# Editing a minibinder against a Belliella HTH domain

The target is an HTH araC/xylS-type domain-containing protein from Belliella.

Target sequence: MNLTVEEIKTKIAEGNWFKNPDLDSLLLAQKLGADEDELIAYIKKETGMHLKEFLNEIRMDLLISLLDKTIIFEKPGYYYKYSGFKSRTPFERHFKAKTGMTVQQYILEIREKNKVCLEF

Starting minibinder: NNLTPEQQVEIAEAILDEVKREGKLTRDQLTFLSEASIRLIEEGEDELYKRLRAKVYEVKRAQ

Every structure and binding outcome here comes from computation rather than experiment.

## Trial 1: E35->Q and I41->M

With E35->Q and I41->M, the binder is predicted to bind the target less tightly. Both edits are on helix 2, where E35 only grazes target Y78, while I41 nestles against target L66, K69 and T70. The variant cannot be placed reliably on the target. Flexible methionine may fill the isoleucine's spot less well, but either edit could be responsible. The starting sequence remains the working design.

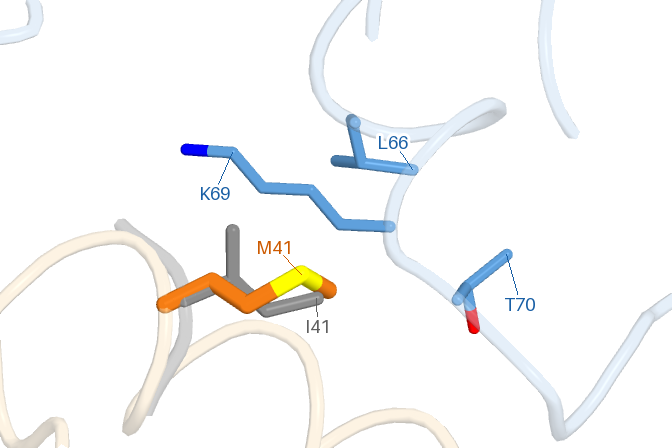
I41->M, with the old side chain in gray, the new one in orange, and target L66, K69 and T70 in blue. Dashes in these pictures mark polar contacts in a single prediction; the text follows the consensus of the predictions, so the two can differ.

## Trial 2: R27->M

When it comes to R27->M, predicted binding gets worse. R27, on helix 2, forms a salt bridge with target E74, which uncharged methionine cannot replace. That is the likely cost, although the variant's position on the target is uncertain.

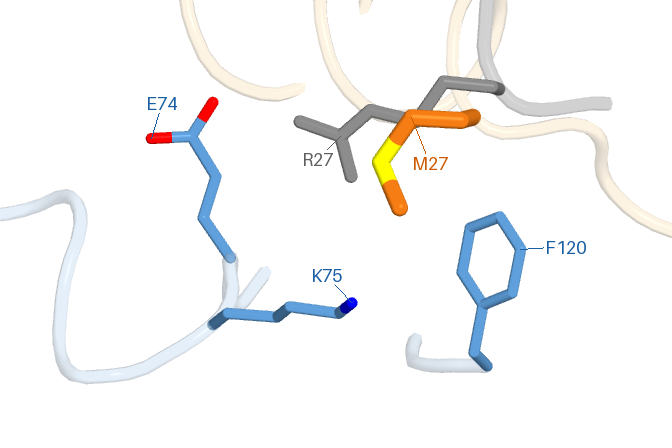
R27->M near target E74, K75 and F120.

## Trial 3: I41->L

Relative to the working design, I41->L weakens the modelled association. Leucine matches isoleucine in size and greasiness but branches farther from the backbone. No dependable structure emerges, yet the result suggests that the patch at target L66, K69 and T70 is sensitive to shape.

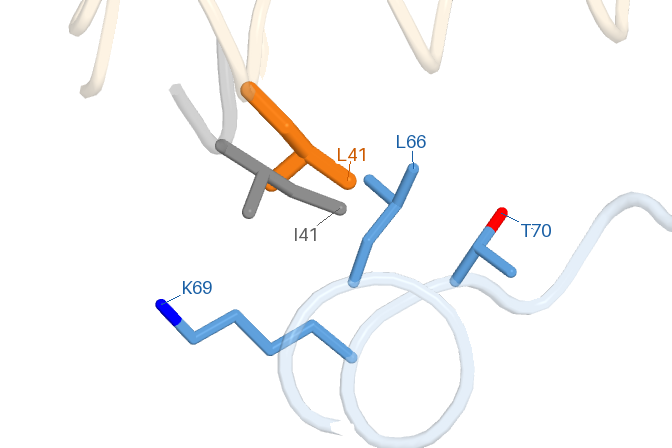
I41->L beside target L66, K69 and T70.

## Trial 4: I41->E and Y57->F

The I41->E and Y57->F variant is predicted to be a far weaker binder than the working design. Glutamate brings a charge to the position next to hydrophobic target L66. On helix 3, phenylalanine keeps the ring that lay against target I71 and V116 but drops its hydroxyl. Burying a charge seems the greater liability, though the edits are not separated and the new contacts are unknown.

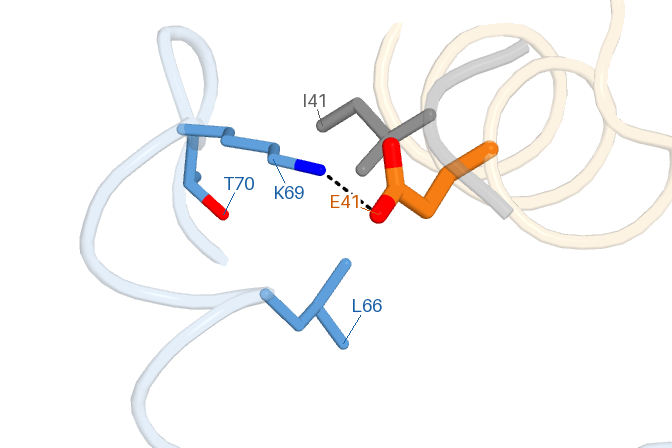
I41->E beside target L66, K69 and T70.

## Trial 5: V56->A

If the binder takes on V56->A, its engagement with the target is expected to suffer. V56, on helix 3, sits among target I71, I72 and L118, all hydrophobic. The variant has no well-defined placement, but alanine is probably too short to maintain the packing this design uses.

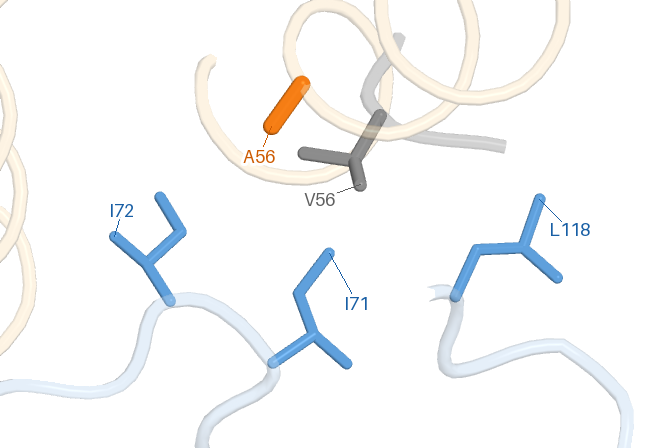
V56->A among target I71, I72 and L118.

## Trial 6: L30->Y and I41->E

With L30->Y and I41->E, the binder is predicted to bind far less tightly. L30, on helix 2, rests against target F120, and tyrosine adds bulk and a polar tip there. Sharing I41->E with trial 4 casts more suspicion on the glutamate, but without a trustworthy structure or a single-edit variant, the tyrosine cannot be cleared.

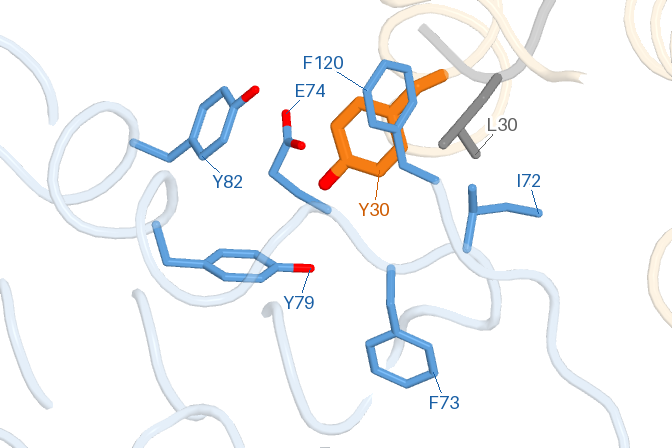
L30->Y with target I72, F73, E74, Y79, Y82 and F120.

## Trial 7: I41->W

Now, when it comes to I41->W, computed binding gets worse. Tryptophan offers plenty of hydrophobic surface, but its broad, rigid rings may not fit where isoleucine meets target L66, K69 and T70. The complex is too uncertain to confirm this, though it agrees with the shape preference suggested by leucine.

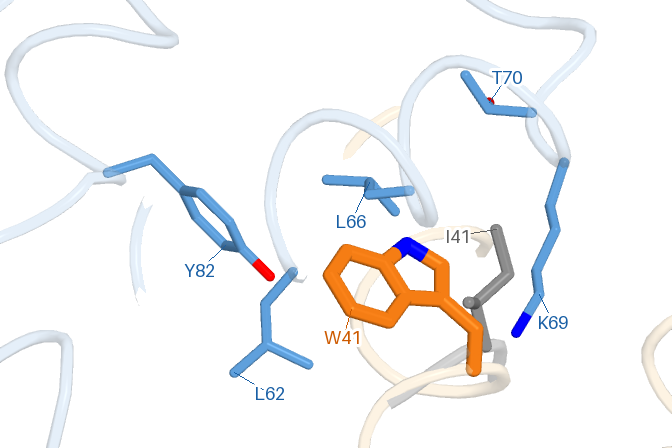
I41->W, laid onto the earlier design's pose, near target L62, L66, K69, T70 and Y82.

## Trial 8: L33->Y

Relative to the working design, L33->Y greatly weakens the predicted association. L33, on helix 2, makes a hydrophobic contact with target I72. A longer, flatter tyrosine could crowd that junction, although the prediction does not settle on a structure that would show it.

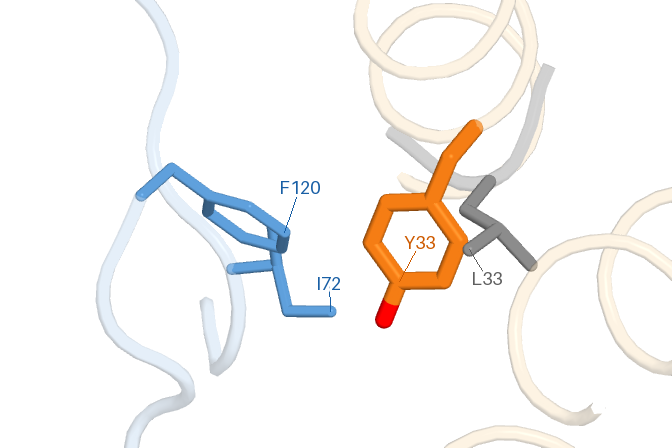
L33->Y near target I72 and F120.

## Trial 9: L16->F

The L16->F variant is about the same as the working design in predicted binding. From helix 1, L16 just brushes target L118, while phenylalanine reaches far enough to lean on both I72 and L118. The added contact brings no clear benefit, and the edit is not kept.

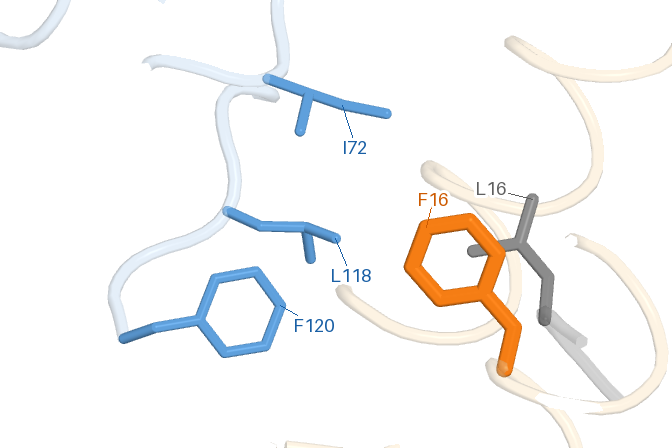
L16->F near target I72, L118 and F120.

## Trial 10: S37->E

If the binder takes on S37->E, its engagement with the target is expected to be greatly enhanced. S37, on helix 2, hydrogen-bonds to target T70. The longer glutamate lies along target T70, I71 and I72 and hydrogen-bonds to the backbone of I71 and I72. Binder T31 also gains a hydrogen bond to target E74.

Loops often leave backbone NH groups exposed, and a carboxylate is a good partner for them. That probably explains why a charged residue suits this otherwise greasy stretch. S37->E joins the working design.

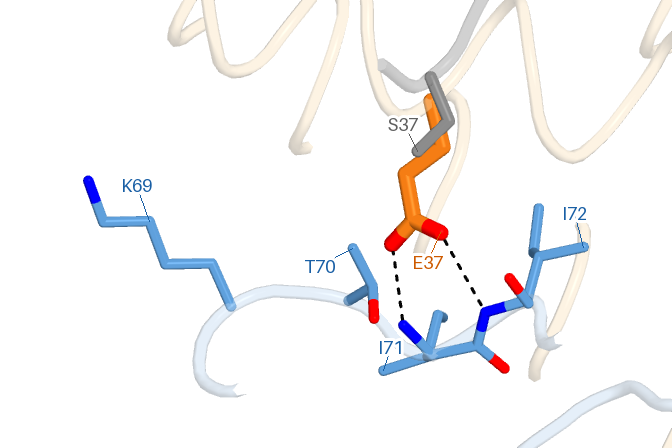
S37->E alongside target K69, T70, I71 and I72.

## Trial 11: L25->I

With L25->I, the binder is predicted to bind about as tightly as before. In the working design, this loop residue only skims target E119 and F120. Isoleucine settles more fully against the F120 ring, but that makes no clear difference, and the working design is unchanged.

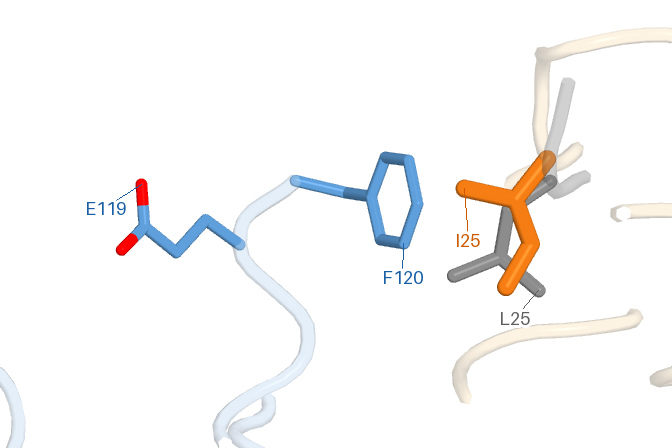
L25->I next to target E119 and F120.

## Trial 12: L25->I and S34->A

When it comes to L25->I together with S34->A, predicted binding gets better. I25 again meets target F120. On helix 2, S34 has only glancing contact with target I72, E74, Y78 and Y79, whereas alanine tucks against I72 and E74. Elsewhere, binder I38 trades target Y82 for Y78, binder E42 gains a hydrogen bond to Y82, and binder K60 swaps packing against target C117 for a salt bridge with E119. Binder R27 loses contact with target F120.

Since L25->I alone changes little, S34->A probably drives the gain, perhaps with its partner's help. Alanine favors helices and has no hydroxyl to bury. Both edits are carried forward.

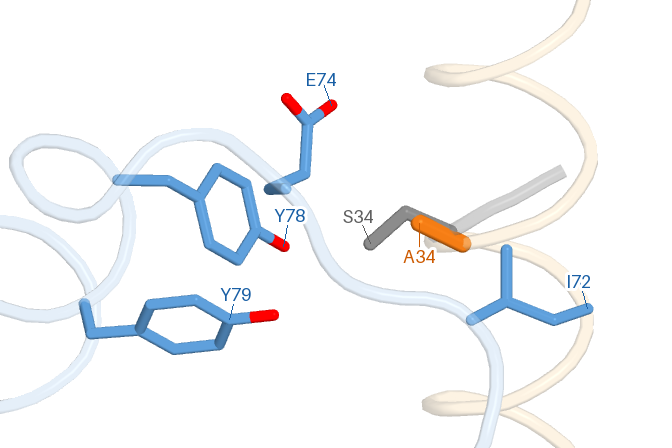
S34->A among target I72, E74, Y78 and Y79.

## Trial 13: Y49->T and V56->D

Relative to the working design, Y49->T and V56->D leave the modelled association about the same. On helix 3, threonine gives up Y49's hydrogen bond to the backbone of target K69 and finds no lasting contact. Aspartate keeps V56's contact with target I72 but loses I71 and L118.

The binder also shifts. Its L16, L30 and E35 pick up target F120, E74 and Y82, respectively, while its L33 and A34 leave target I72 and its I38 leaves target Y78. These gains may offset the losses, so this is weak evidence that aspartate suits the original site. Neither edit is kept.

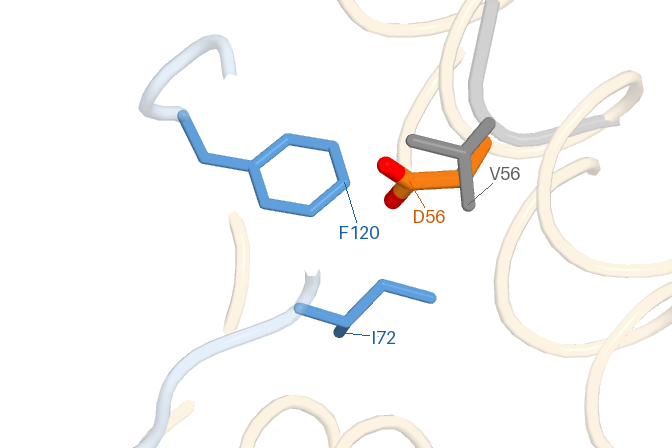
V56->D near target I72 and F120, with the old binder laid onto the new pose.

## Trial 14: I25->G and A34->P

The I25->G and A34->P variant is computed to be a far weaker binder than the working design. Glycine removes the side chain that meets target F120 and may loosen the loop. Proline, lacking a backbone NH, may distort helix 2 where it faces target I72 and E74. Either could explain the result, and no reliable complex is available to inspect.

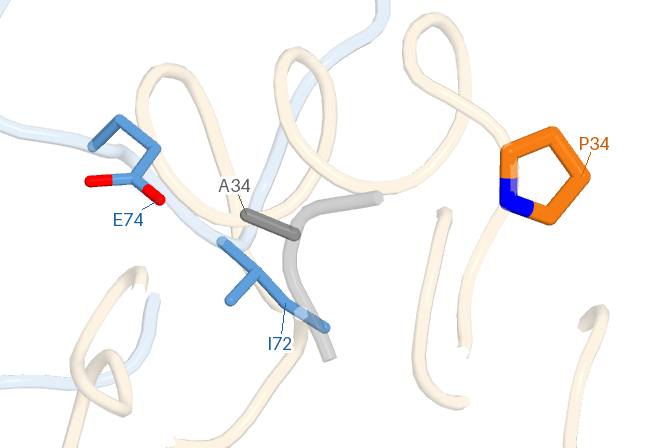
A34->P, laid onto the earlier design's pose, beside target I72 and E74.

## Trial 15: L33->E and E37->Q

If the binder takes on L33->E and E37->Q, its engagement is expected to be severely impaired. The first edit replaces a hydrophobic partner of target I72 with a charge. The second turns a carboxylate into an amide, which is less able to accept hydrogen bonds from the backbone of target I71 and I72. Both plausibly hurt, but their shares are unknown, as is the variant's placement.

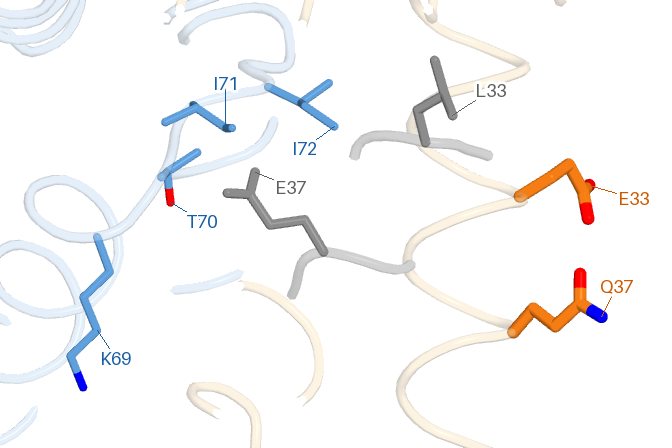
E37->Q and L33->E, laid onto the earlier design's pose, with target K69, T70, I71 and I72.

## Trial 16: R27->M

With R27->M, now made on the updated working design, the binder is predicted to bind far less tightly. Arginine pairs with target E74 while lying against the like-charged K75. Methionine avoids that repulsion and touches target K75 and Y78, but forfeits the salt bridge. Binder E37 also loses its packing with target I71, binder I38 its contact with target Y78, and binder E42 its hydrogen bond to target Y82. Together with trial 2, this suggests the salt bridge is worth the awkward neighbor.

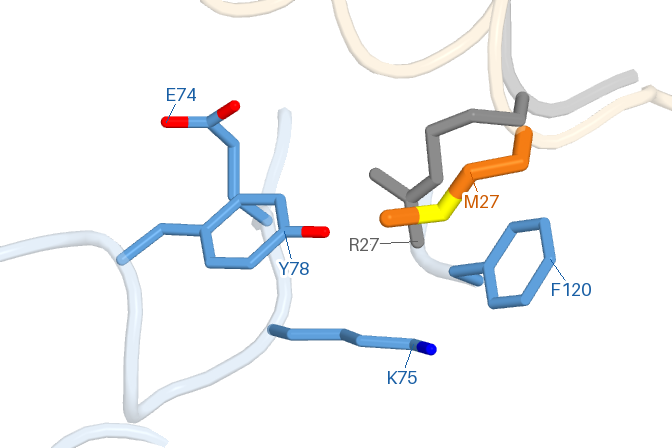
R27->M near target E74, K75, Y78 and F120.

## Trial 17: E42->L

Now, when it comes to E42->L, modelled binding gets better. E42, on helix 2, has a salt bridge with target K19 and a hydrogen bond to target Y82. Leucine instead fits against target N16, F18, K19 and Y82, and its backbone hydrogen-bonds to N16. Binder I38 gains contact with target Y79 and Y82, while binder A34 loses target I72.

Exposed salt bridges compete with water, so covering this partly aromatic patch may be worth more than the polar contacts given up. E42->L enters the working design.

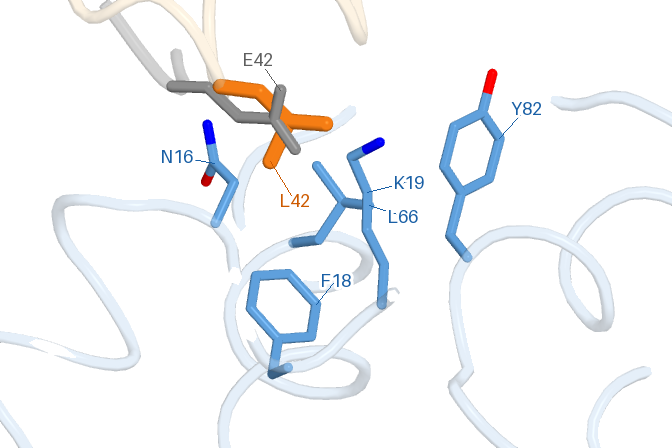
E42->L among target N16, F18, K19, L66 and Y82.

## Trial 18: R53->K

Relative to the working design, R53->K sharply weakens the predicted association. R53, on helix 3, hydrogen-bonds to the backbone of target K69 and lies against target I71. Lysine keeps the charge, so arginine's reach and flat guanidinium group are probably what matter, although the variant's own contacts cannot be established.

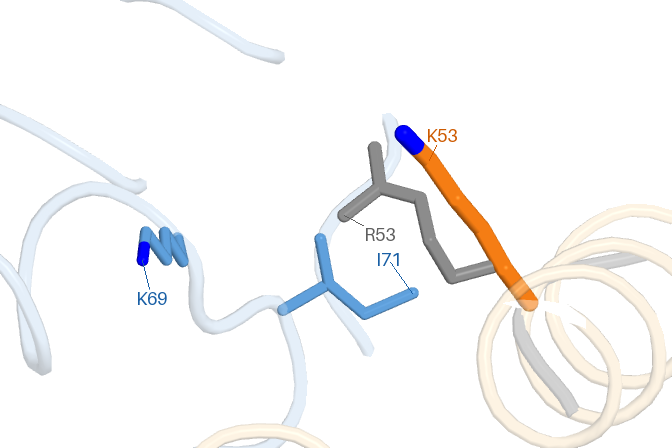
R53->K, laid onto the earlier design's pose, near target K69 and I71.

## Trial 19: E37->T

The E37->T variant is predicted to be a weaker binder than the working design. Threonine scarcely reaches target I71 and I72, and the hydrogen bonds to their backbone disappear. Binder R53 also loses its bond to the backbone of target K69, and a new contact between binder V59 and target L118 does not compensate. Like serine, threonine seems too short for this job, so E37 stays.

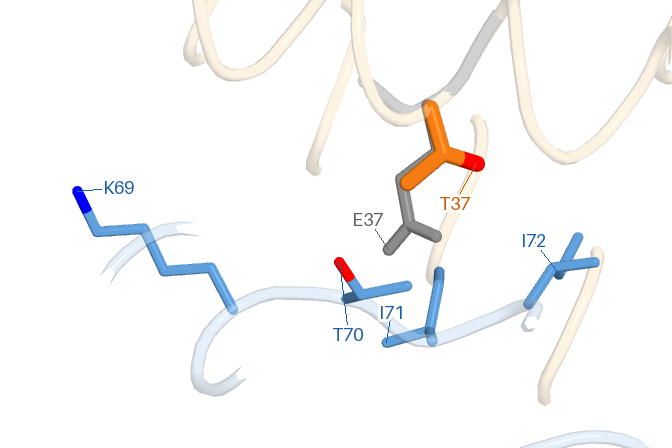
E37->T alongside target K69, T70, I71 and I72.

## The final design

The best design carries L25->I, S34->A, S37->E and E42->L. It is predicted to bind far better than the start, with a confidently modelled interface.

Final sequence: NNLTPEQQVEIAEAILDEVKREGKITRDQLTFLAEAEIRLILEGEDELYKRLRAKVYEVKRAQ

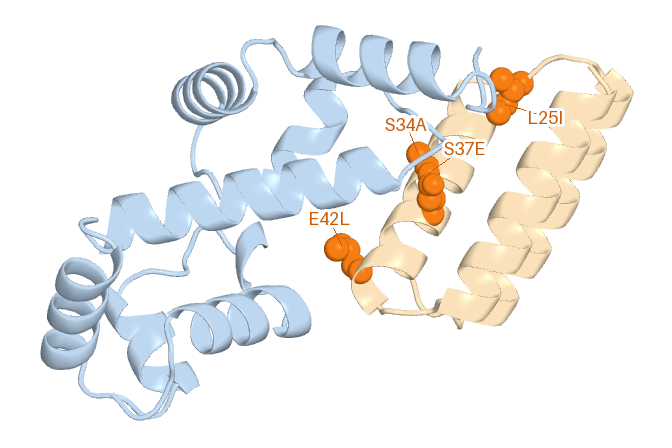
The final complex, with the target in pale blue, the binder in pale orange, and side chains that differ from the start as orange spheres.

## What this target wants

The predictions favor a binder that grips the target loop around I71 and I72 through both its backbone and its side chains. On the binder, that means glutamate at 37 to reach the loop's backbone, arginine at 53 for the backbone of target K69, and arginine at 27 to pair with target E74.

Around these anchors, they favor well-fitted aliphatic residues: leucine at 33 against target I72, isoleucine at 41 against target L66, leucine at 42 by target F18 and Y82, and probably a small alanine at 34. Valine does better than alanine at 56, although a shifted binder tolerates joint changes at 49 and 56. Extra packing at 16 or 25 does little alone.

The predictions argue against short side chains at 37, lysine at 53, losing the charge at 27, and bulky aromatics at 33 or 41. Glutamate at 33 or 41, glycine at 25 and proline at 34 also look risky, though each appears only alongside another edit.